# A nanobody at the edge of a ribosomal subunit interface protein

The starting design is a 121-residue nanobody that sits against a strand and a helix of its target, a ribosomal subunit interface protein from the Bacteroidota/Chlorobiota group.

Starting design: QVQLVESGGGLVQPGGSLRLSCAASGFTFSDSPMYWVRQPPGKGLEWVSGILPKGNTEIYADSVEGRFTIIRDNDKKMVYLQMTSLKTEDTAVYYCAKGPGGGGPDGKKYEGQGTQVTVSS

Target: MKIQINTDKNVEISENKIAWFSELIAKDLDRFNGQITRIEVHLSDENGSKEGTEDRRCLLEARVEGMQPLAVTNQADSDEHAVKGAVDKLKNLLSTRLGRMKNH

Backbone model:
Amino acid sequence: MKIQINTDKNVEISENKIAWFSELIAKDLDRFNGQITRIEVHLSDENGSKEGTEDRRCLLEARVEGMQPLAVTNQADSDEHAVKGAVDKLKNLLSTRLGRMKNH
Amino acid sequence: QVQLVESGGGLVQPGGSLRLSCAASGFTFSDSPMYWVRQPPGKGLEWVSGILPKGNTEIYADSVEGRFTIIRDNDKKMVYLQMTSLKTEDTAVYYCAKGPGGGGPDGKKYEGQGTQVTVSS
Repeated sequence: MKIQINTDKNVEISENKIAWFSELIAKDLDRFNGQITRIEVHLSDENGSKEGTEDRRCLLEARVEGMQPLAVTNQADSDEHAVKGAVDKLKNLLSTRLGRMKNH
Repeated sequence: QVQLVESGGGLVQPGGSLRLSCAASGFTFSDSPMYWVRQPPGKGLEWVSGILPKGNTEIYADSVEGRFTIIRDNDKKMVYLQMTSLKTEDTAVYYCAKGPGGGGPDGKKYEGQGTQVTVSS
């Protein structure tokens, strides 16, 4: 699969973070690897977040063979938590949409 | 010791193509994610592309997606960056980088001298 990473102007991302995010995505979505062609990752720093606040946002868009693109978002207190939560949401969405094929 | 040697840079016109090469030694290449980063004139380092150890997962910055292709050859311990549709904003020194070797950046992550890519009319 191909992973495309977008950051807004105020988000600097190290190669270590890119490696970690990419390995997480590849590992957690591996059972869907035959259907997923591309994952687009958008990381942003969301100003004006509410109290208790997760000011980092991750949007994941999955390009899946034979389907419209799927998208999820997650906000958290760090880029790492934002990505992890978004991957979990995407994994759950894919399981639901593809679960009738008895994939798990 | 880790050694990364970049080559293949040069002067090219907008819309042109180049292929950068990185020869790697001194570590278990097939276990390491590999990256390209660049430093535009007067700016800091900017990550460009990465490839996971198995070579089946490629990572791209939005600014280069669809124009650049990263390739690895684990047998030859080589990483390549195929660049097409080059733009003037792609002008930079390009560095090959080894991914983390057990939990964090080390101070030698950018071990090569880099290779200059200049995109100009």

Numbering runs sequentially along each chain, without an antibody scheme. Binder Asn56, Glu58, Tyr60 and Asp62 form backbone hydrogen bonds with target Met1, Ile3 and Ile5, pairing strand with strand. Beside them, binder Tyr35, Trp47 and Leu52 rest on the target helix between Glu15 and Glu23. Structures and binding changes alike come from computational prediction rather than measurement.

## 1. L52I

Q: Binder Leu52, in the CDR2 loop, rests against target Ser22 and Glu23. Is L52I a gain or a loss for binding?

A: A predicted loss, so the starting design remains the current lead. No reliable pose emerges. Isoleucine is similarly hydrophobic, so its branching next to the backbone may be the difficulty.

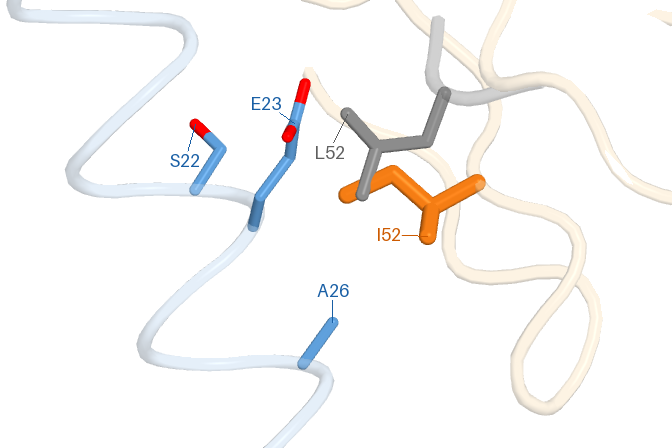
L52I near target Ser22, Glu23 and Ala26, with the old side chain gray, the new one orange and target residues blue. Only one of the repeated predictions is pictured each time, with dashes for its possible hydrogen bonds; the text follows the consensus of the predictions, so the two can differ.

## 2. T57L

Q: Thr57, on the binder's pairing strand, touches target Ile3. Does T57L bind better or worse than the current lead?

A: Far worse, by prediction, and its placement is uncertain. The longer leucine may push the paired strands apart.

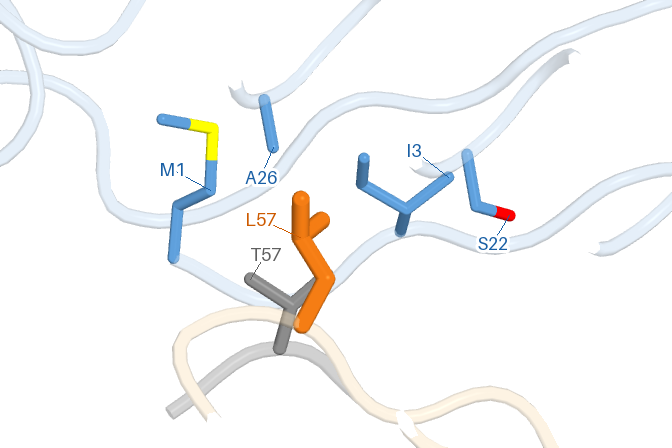
T57L among target Met1, Ile3, Ser22 and Ala26.

## 3. E58Y

Q: The backbone of binder Glu58 pairs with target Met1 and Ile3. Would the E58Y variant outcompete the current lead?

A: No, it is expected to lose heavily, with no dependable pose. Although the original bonds involve only backbone atoms, a bulky ring may disturb their alignment.

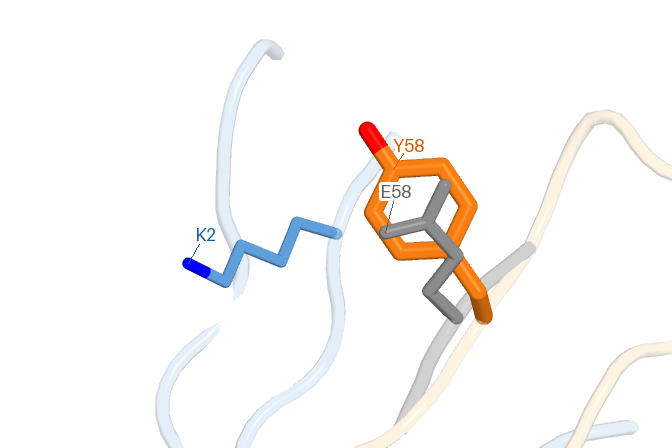
E58Y beside target Lys2.

## 4. G102P

Q: Gly102 lies in a run of glycines in the binder's CDR3 loop and has no lasting target contact. How does G102P affect complex formation?

A: Complex formation is predicted to be favoured, and this variant becomes the current lead. Pro102 makes no steady contact either, but binder Pro100 now meets target Trp20, and binder Pro105 meets target Lys17 and Trp20. Proline restricts the backbone, which probably holds the loop against the helix.

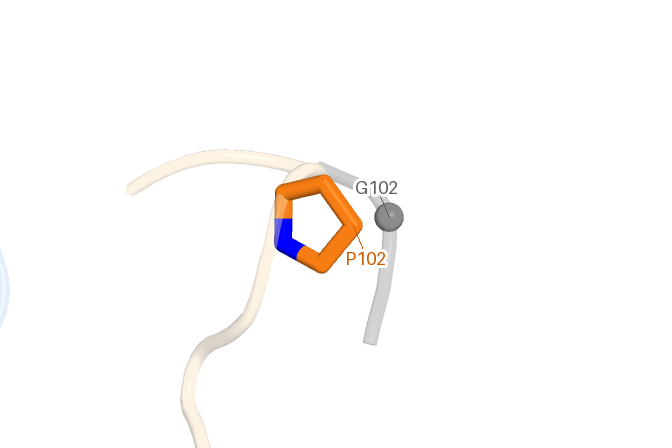
G102P, with the old binder laid onto the new pose and no target residue near enough to draw.

## 5. T57N

Q: In the new lead, binder Thr57 touches target Ile3 and hydrogen-bonds to target Asn33. What is the expected outcome of T57N?

A: Binding is predicted to be severely impaired, and the pose is unresolved. Asparagine can also form hydrogen bonds, which suggests that threonine's compact, branched shape matters.

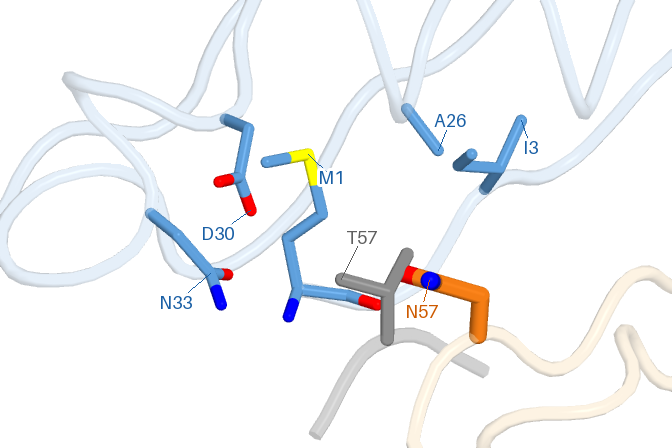
T57N with target Met1, Ile3, Ala26, Asp30 and Asn33.

## 6. Y35K

Q: Binder Tyr35, just after CDR1, covers target Ala19. Following Y35K, how does the binder compare with the current lead?

A: It is predicted to bind far worse and finds no convincing position. Lysine probably puts a charge into a sheltered spot while removing a broad packing surface.

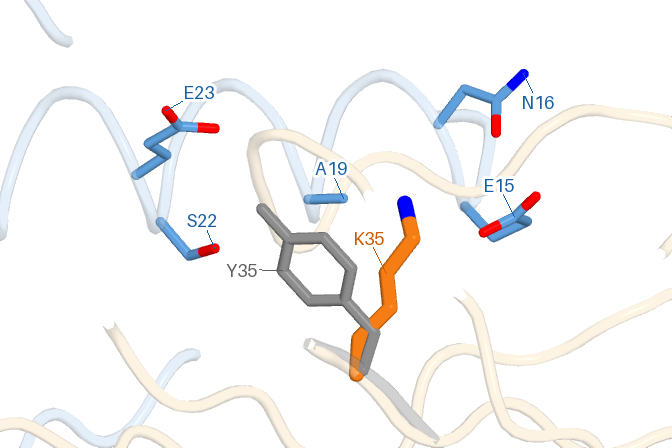
Y35K laid onto the earlier design's pose, near target Glu15, Ala19 and Glu23.

## 7. E58Y

Q: With Pro102 in place, binder Glu58 still pairs with the backbone of target Met1 and Ile3. Is E58Y a gain or a loss in this setting?

A: A large predicted loss, again without a trustworthy pose. The altered CDR3 apparently cannot compensate for tyrosine on the pairing strand.

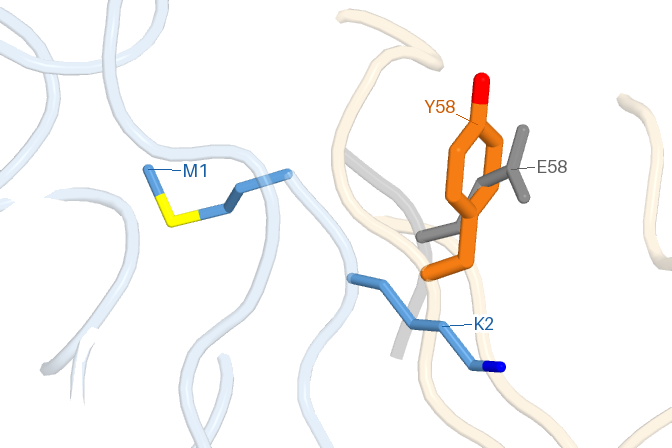
E58Y next to target Met1 and Lys2.

## 8. P105A

Q: Pro105, in the binder's CDR3, leans on target Lys17 and Trp20. With P105A, does the binder hold the target better or worse than the current lead does?

A: Worse, as modelled. Ala105 keeps no steady contact, while binder Pro33 and Pro100 part from target Glu23 and Trp20, respectively. Proline's ring likely supplies both a surface suited to tryptophan and stiffness that positions its neighbours.

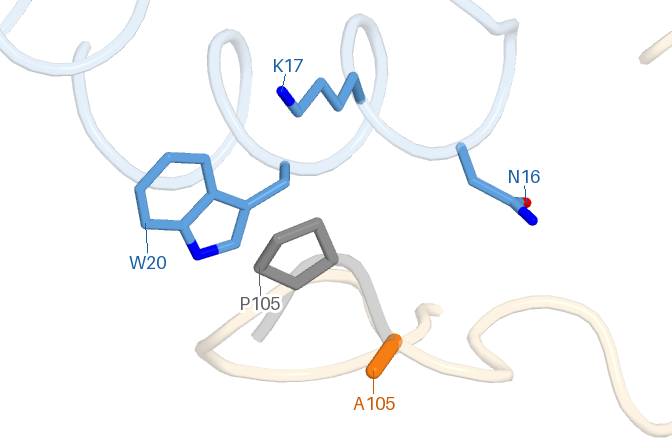
P105A facing target Asn16, Lys17 and Trp20.

## 9. I59H

Q: Binder Ile59 nestles between target Ile3 and Ile5 on the strand and Ser22 on the helix. Would I59H outcompete the current lead?

A: No, it is predicted to fall far behind, and no clear pose forms. A flat, polar imidazole is probably a poor match for this largely hydrophobic groove.

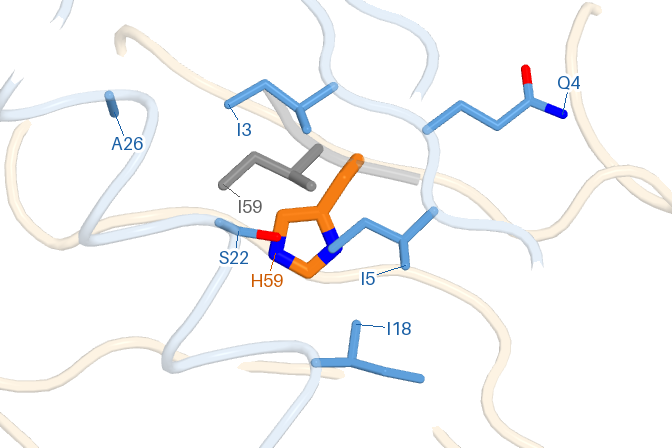
I59H among target Ile3, Ile5, Ile18 and Ser22.

## 10. T57W

Q: Binder Thr57 bridges target Ile3 and Asn33. What does T57W do to complex formation?

A: Complex formation is predicted to be strongly disfavoured. The binder cannot be placed reliably, perhaps because the indole needs much more room than lies between the target's strand and helix.

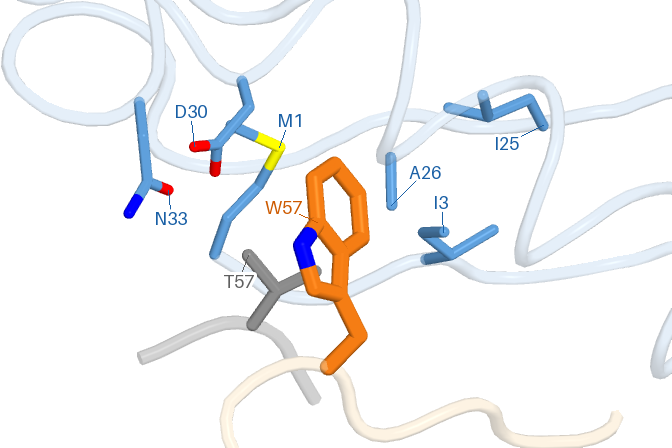
T57W with target Met1, Ile3, Ala26 and Asn33.

## 11. Y35F

Q: Binder Tyr35 lies against target Ala19, and Y35F removes only its hydroxyl. What binding outcome should we expect?

A: Binding is predicted to be comparable, and the current lead keeps tyrosine. Phe35 contacts target Glu15, Ile18 and Ala19. Binder Pro33 shifts from target Glu23 to Ala19, and binder Leu52 from target Ala26 to Ser22 and Glu23. Taken with Y35K, this suggests that the ring matters more than the hydroxyl.

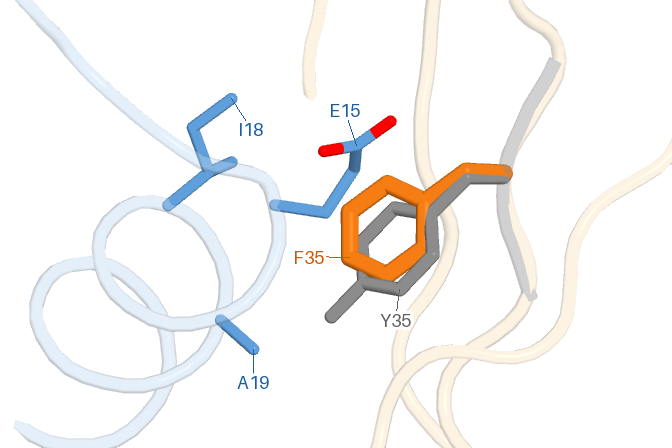
Y35F near target Glu15, Ile18 and Ala19, with the old binder laid onto the new pose.

## 12. L52N

Q: In the current lead, binder Leu52 touches target Ala26. How does the binder compare after L52N?

A: It is predicted to bind better, and the replacement is carried forward. Asn52 only grazes target Asp30 and Asn33. However, binder Asn56 gains a hydrogen bond to target Asn33 and binder Thr57 reaches target Met1, while binder Pro100 leaves target Trp20. Asparagine is polar and lacks isoleucine's early branch, which may let CDR2 settle toward this polar end of the helix.

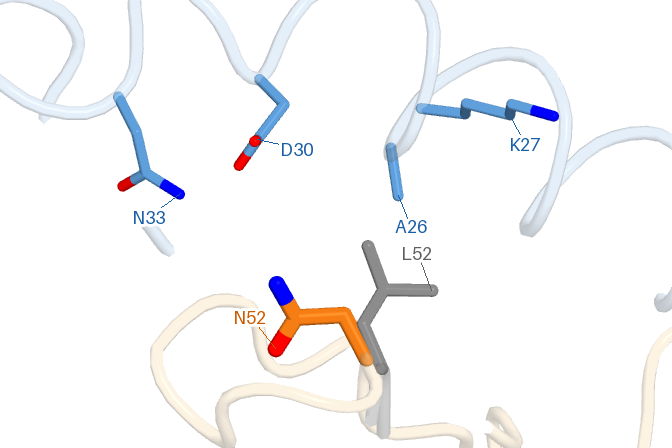
L52N beside target Ala26, Lys27, Asp30 and Asn33.

## 13. T57F

Q: Binder Thr57 now contacts target Met1 and Ile3 while bonding to Asn33. Is T57F a gain or a loss?

A: A steep loss in predicted binding, with the pose left in doubt. Despite the hydrophobic neighbours, a phenyl ring seems too large, and it cannot replace the hydroxyl.

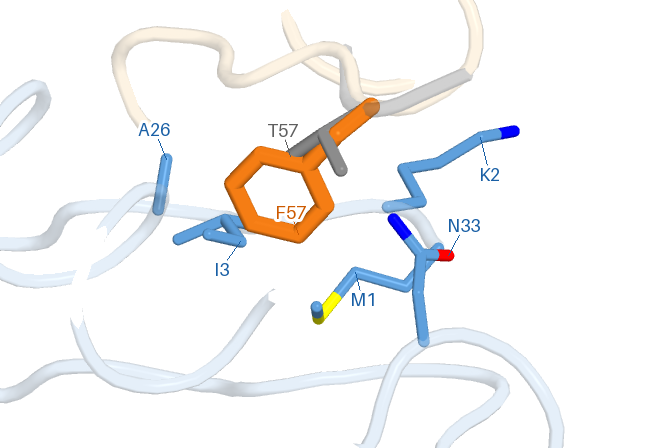
T57F laid onto the earlier design's pose, with target Met1, Ile3, Ala26 and Asn33.

## 14. E58N

Q: Binder Glu58 continues to hold target Met1 and Ile3 through its backbone. Does the E58N variant bind the target better or worse than the current lead?

A: Better, by prediction, so the replacement joins G102P and L52N in the current lead. Asn58 preserves the strand pairing. Binder Glu65 gains a salt bridge with target Lys2, binder Val37 meets target Glu15, and the backbone of binder Pro102 hydrogen-bonds to target Trp20. A short, neutral residue may free Lys2 to pair with Glu65 without bringing tyrosine's bulk. The more distant changes have no obvious explanation.

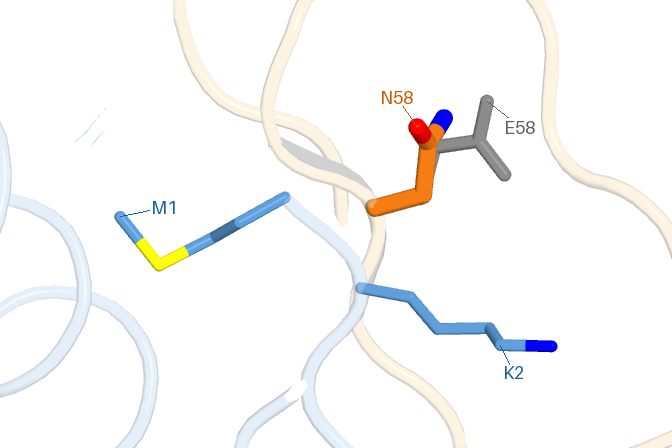
E58N alongside target Met1 and Lys2.

## 15. K109N

Q: Lys109, late in the binder's CDR3, forms a salt bridge with target Glu15 and both touches and hydrogen-bonds to target Asn16. Would K109N outcompete the current lead?

A: No, it is expected to lose by a wide margin, and its pose is unreliable. Asparagine presumably lacks both the charge and the reach to hold the start of the helix.

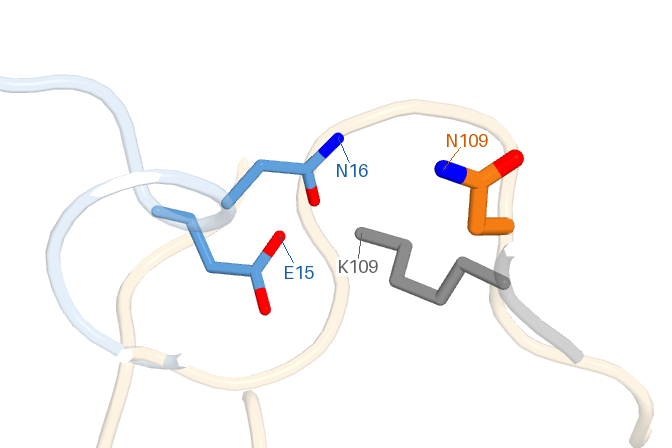
K109N laid onto the earlier design's pose, beside target Glu15 and Asn16.

## 16. T57R

Q: Binder Thr57 now sits among target Met1, Ile3 and Ala26, still bonded to Asn33. How does T57R affect complex formation?

A: The prediction strongly disfavours the complex and offers no settled arrangement. Target Asp30 is a possible charge partner nearby, but arginine's length probably overwhelms the small pocket.

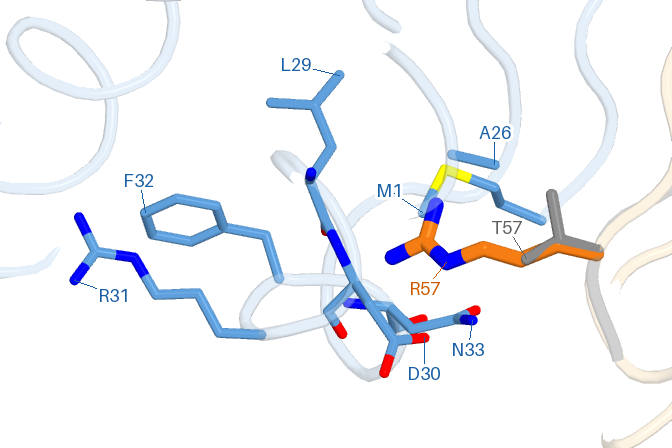
T57R laid onto the earlier design's pose, near target Met1, Ala26, Asp30 and Asn33.

## 17. K109R

Q: Binder Lys109 engages target Glu15 and Asn16, and K109R keeps its positive charge. What is the expected outcome?

A: Binding is predicted to be impaired. Arg109 retains the salt bridge and hydrogen bond, but neither it nor binder Pro105 packs against target Asn16. The binder backbone gains a bond from Gly101 to target Glu23 and loses the one from Pro102 to target Trp20. The charge may explain why this costs less than K109N, while the broader tip may displace the loop.

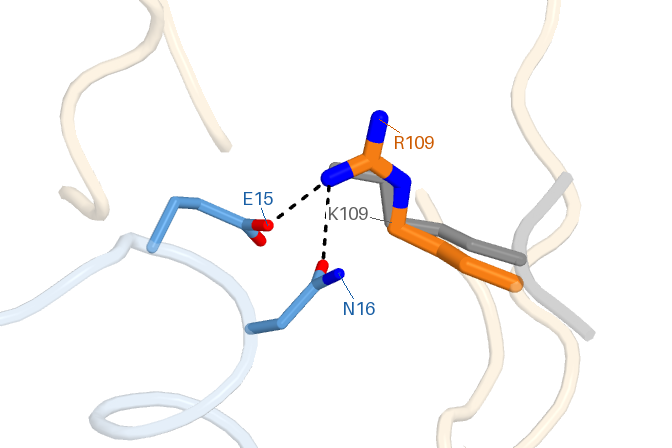
K109R with target Glu15 and Asn16.

## 18. P105T

Q: Binder Pro105 now lies across target Asn16, Lys17 and Trp20, with a backbone hydrogen bond to Asn16. Following P105T, how does binding compare?

A: It is computed to be far worse, with no credible pose. As with alanine, the likely cost is proline's ring and rigidity, and threonine's polar branch may add a poor fit.

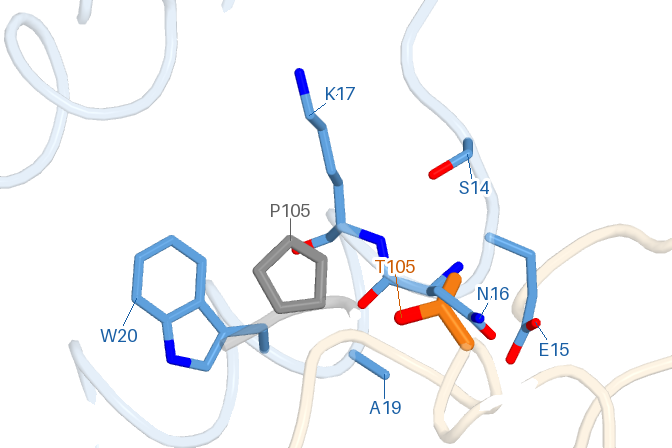
P105T laid onto the earlier design's pose, near target Asn16, Lys17 and Trp20.

## 19. G99S

Q: Gly99, near the base of the binder's CDR3, just brushes target Ala19. Is G99S a gain or a loss?

A: A large predicted loss, and the binder's position becomes uncertain. So slight a contact does not explain this. The loop may need a backbone shape that glycine adopts easily, or may have no room for a side chain.

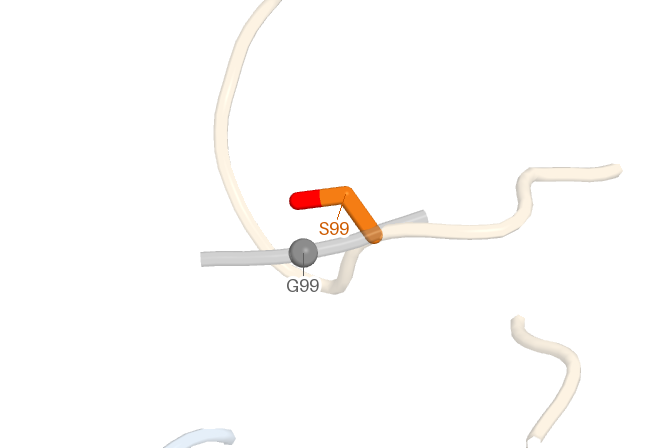
G99S, with no target residue close enough to draw.

## What this target wants from a binder

The highest-ranked variant is L52N/E58N/G102P, which is predicted to bind far better than the starting design and has a confidently modelled interface.

Its sequence: QVQLVESGGGLVQPGGSLRLSCAASGFTFSDSPMYWVRQPPGKGLEWVSGINPKGNTNIYADSVEGRFTIIRDNDKKMVYLQMTSLKTEDTAVYYCAKGPGPGGPDGKKYEGQGTQVTVSS

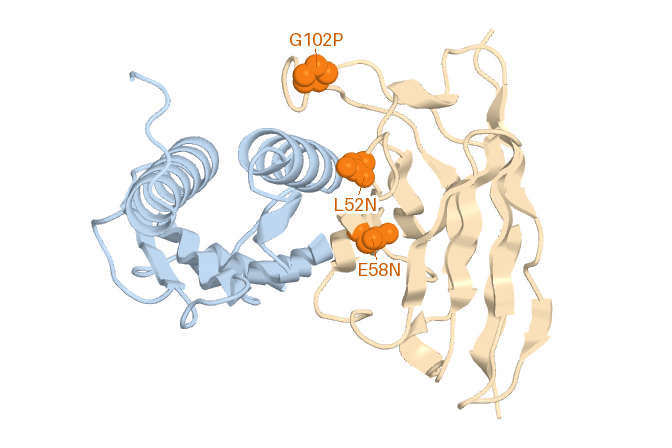
The whole final complex, with the target pale blue, the binder pale orange and the L52N/E58N/G102P side chains as orange spheres.

The predictions favour a binder that pairs its backbone, from positions 56 to 62, with target Met1, Ile3 and Ile5. Side chains facing the groove between strand and helix appear to need a close fit, with small, branched threonine at binder position 57 and hydrophobic isoleucine at 59. Compact, neutral asparagine is preferred at binder positions 52 and 58. At the margins, binder Lys54 and Glu65 form salt bridges with target Asp30 and Lys2, respectively, though no variant tests them.

Along the target helix, the predictions favour an aromatic ring at binder position 35, either tyrosine or phenylalanine, beside the broad but untested contact of binder Trp47. CDR3 does best with glycine at 99, prolines at 102 and 105 near target Trp20, and lysine at 109 reaching target Glu15 and Asn16.

On the binder, the predictions argue against larger side chains at 57, isoleucine at 52, tyrosine at 58, histidine at 59 and lysine at 35. Even replacements that look mild, such as G99S, P105A and K109R, weaken predicted binding, which suggests that the shape of CDR3 matters alongside its chemistry.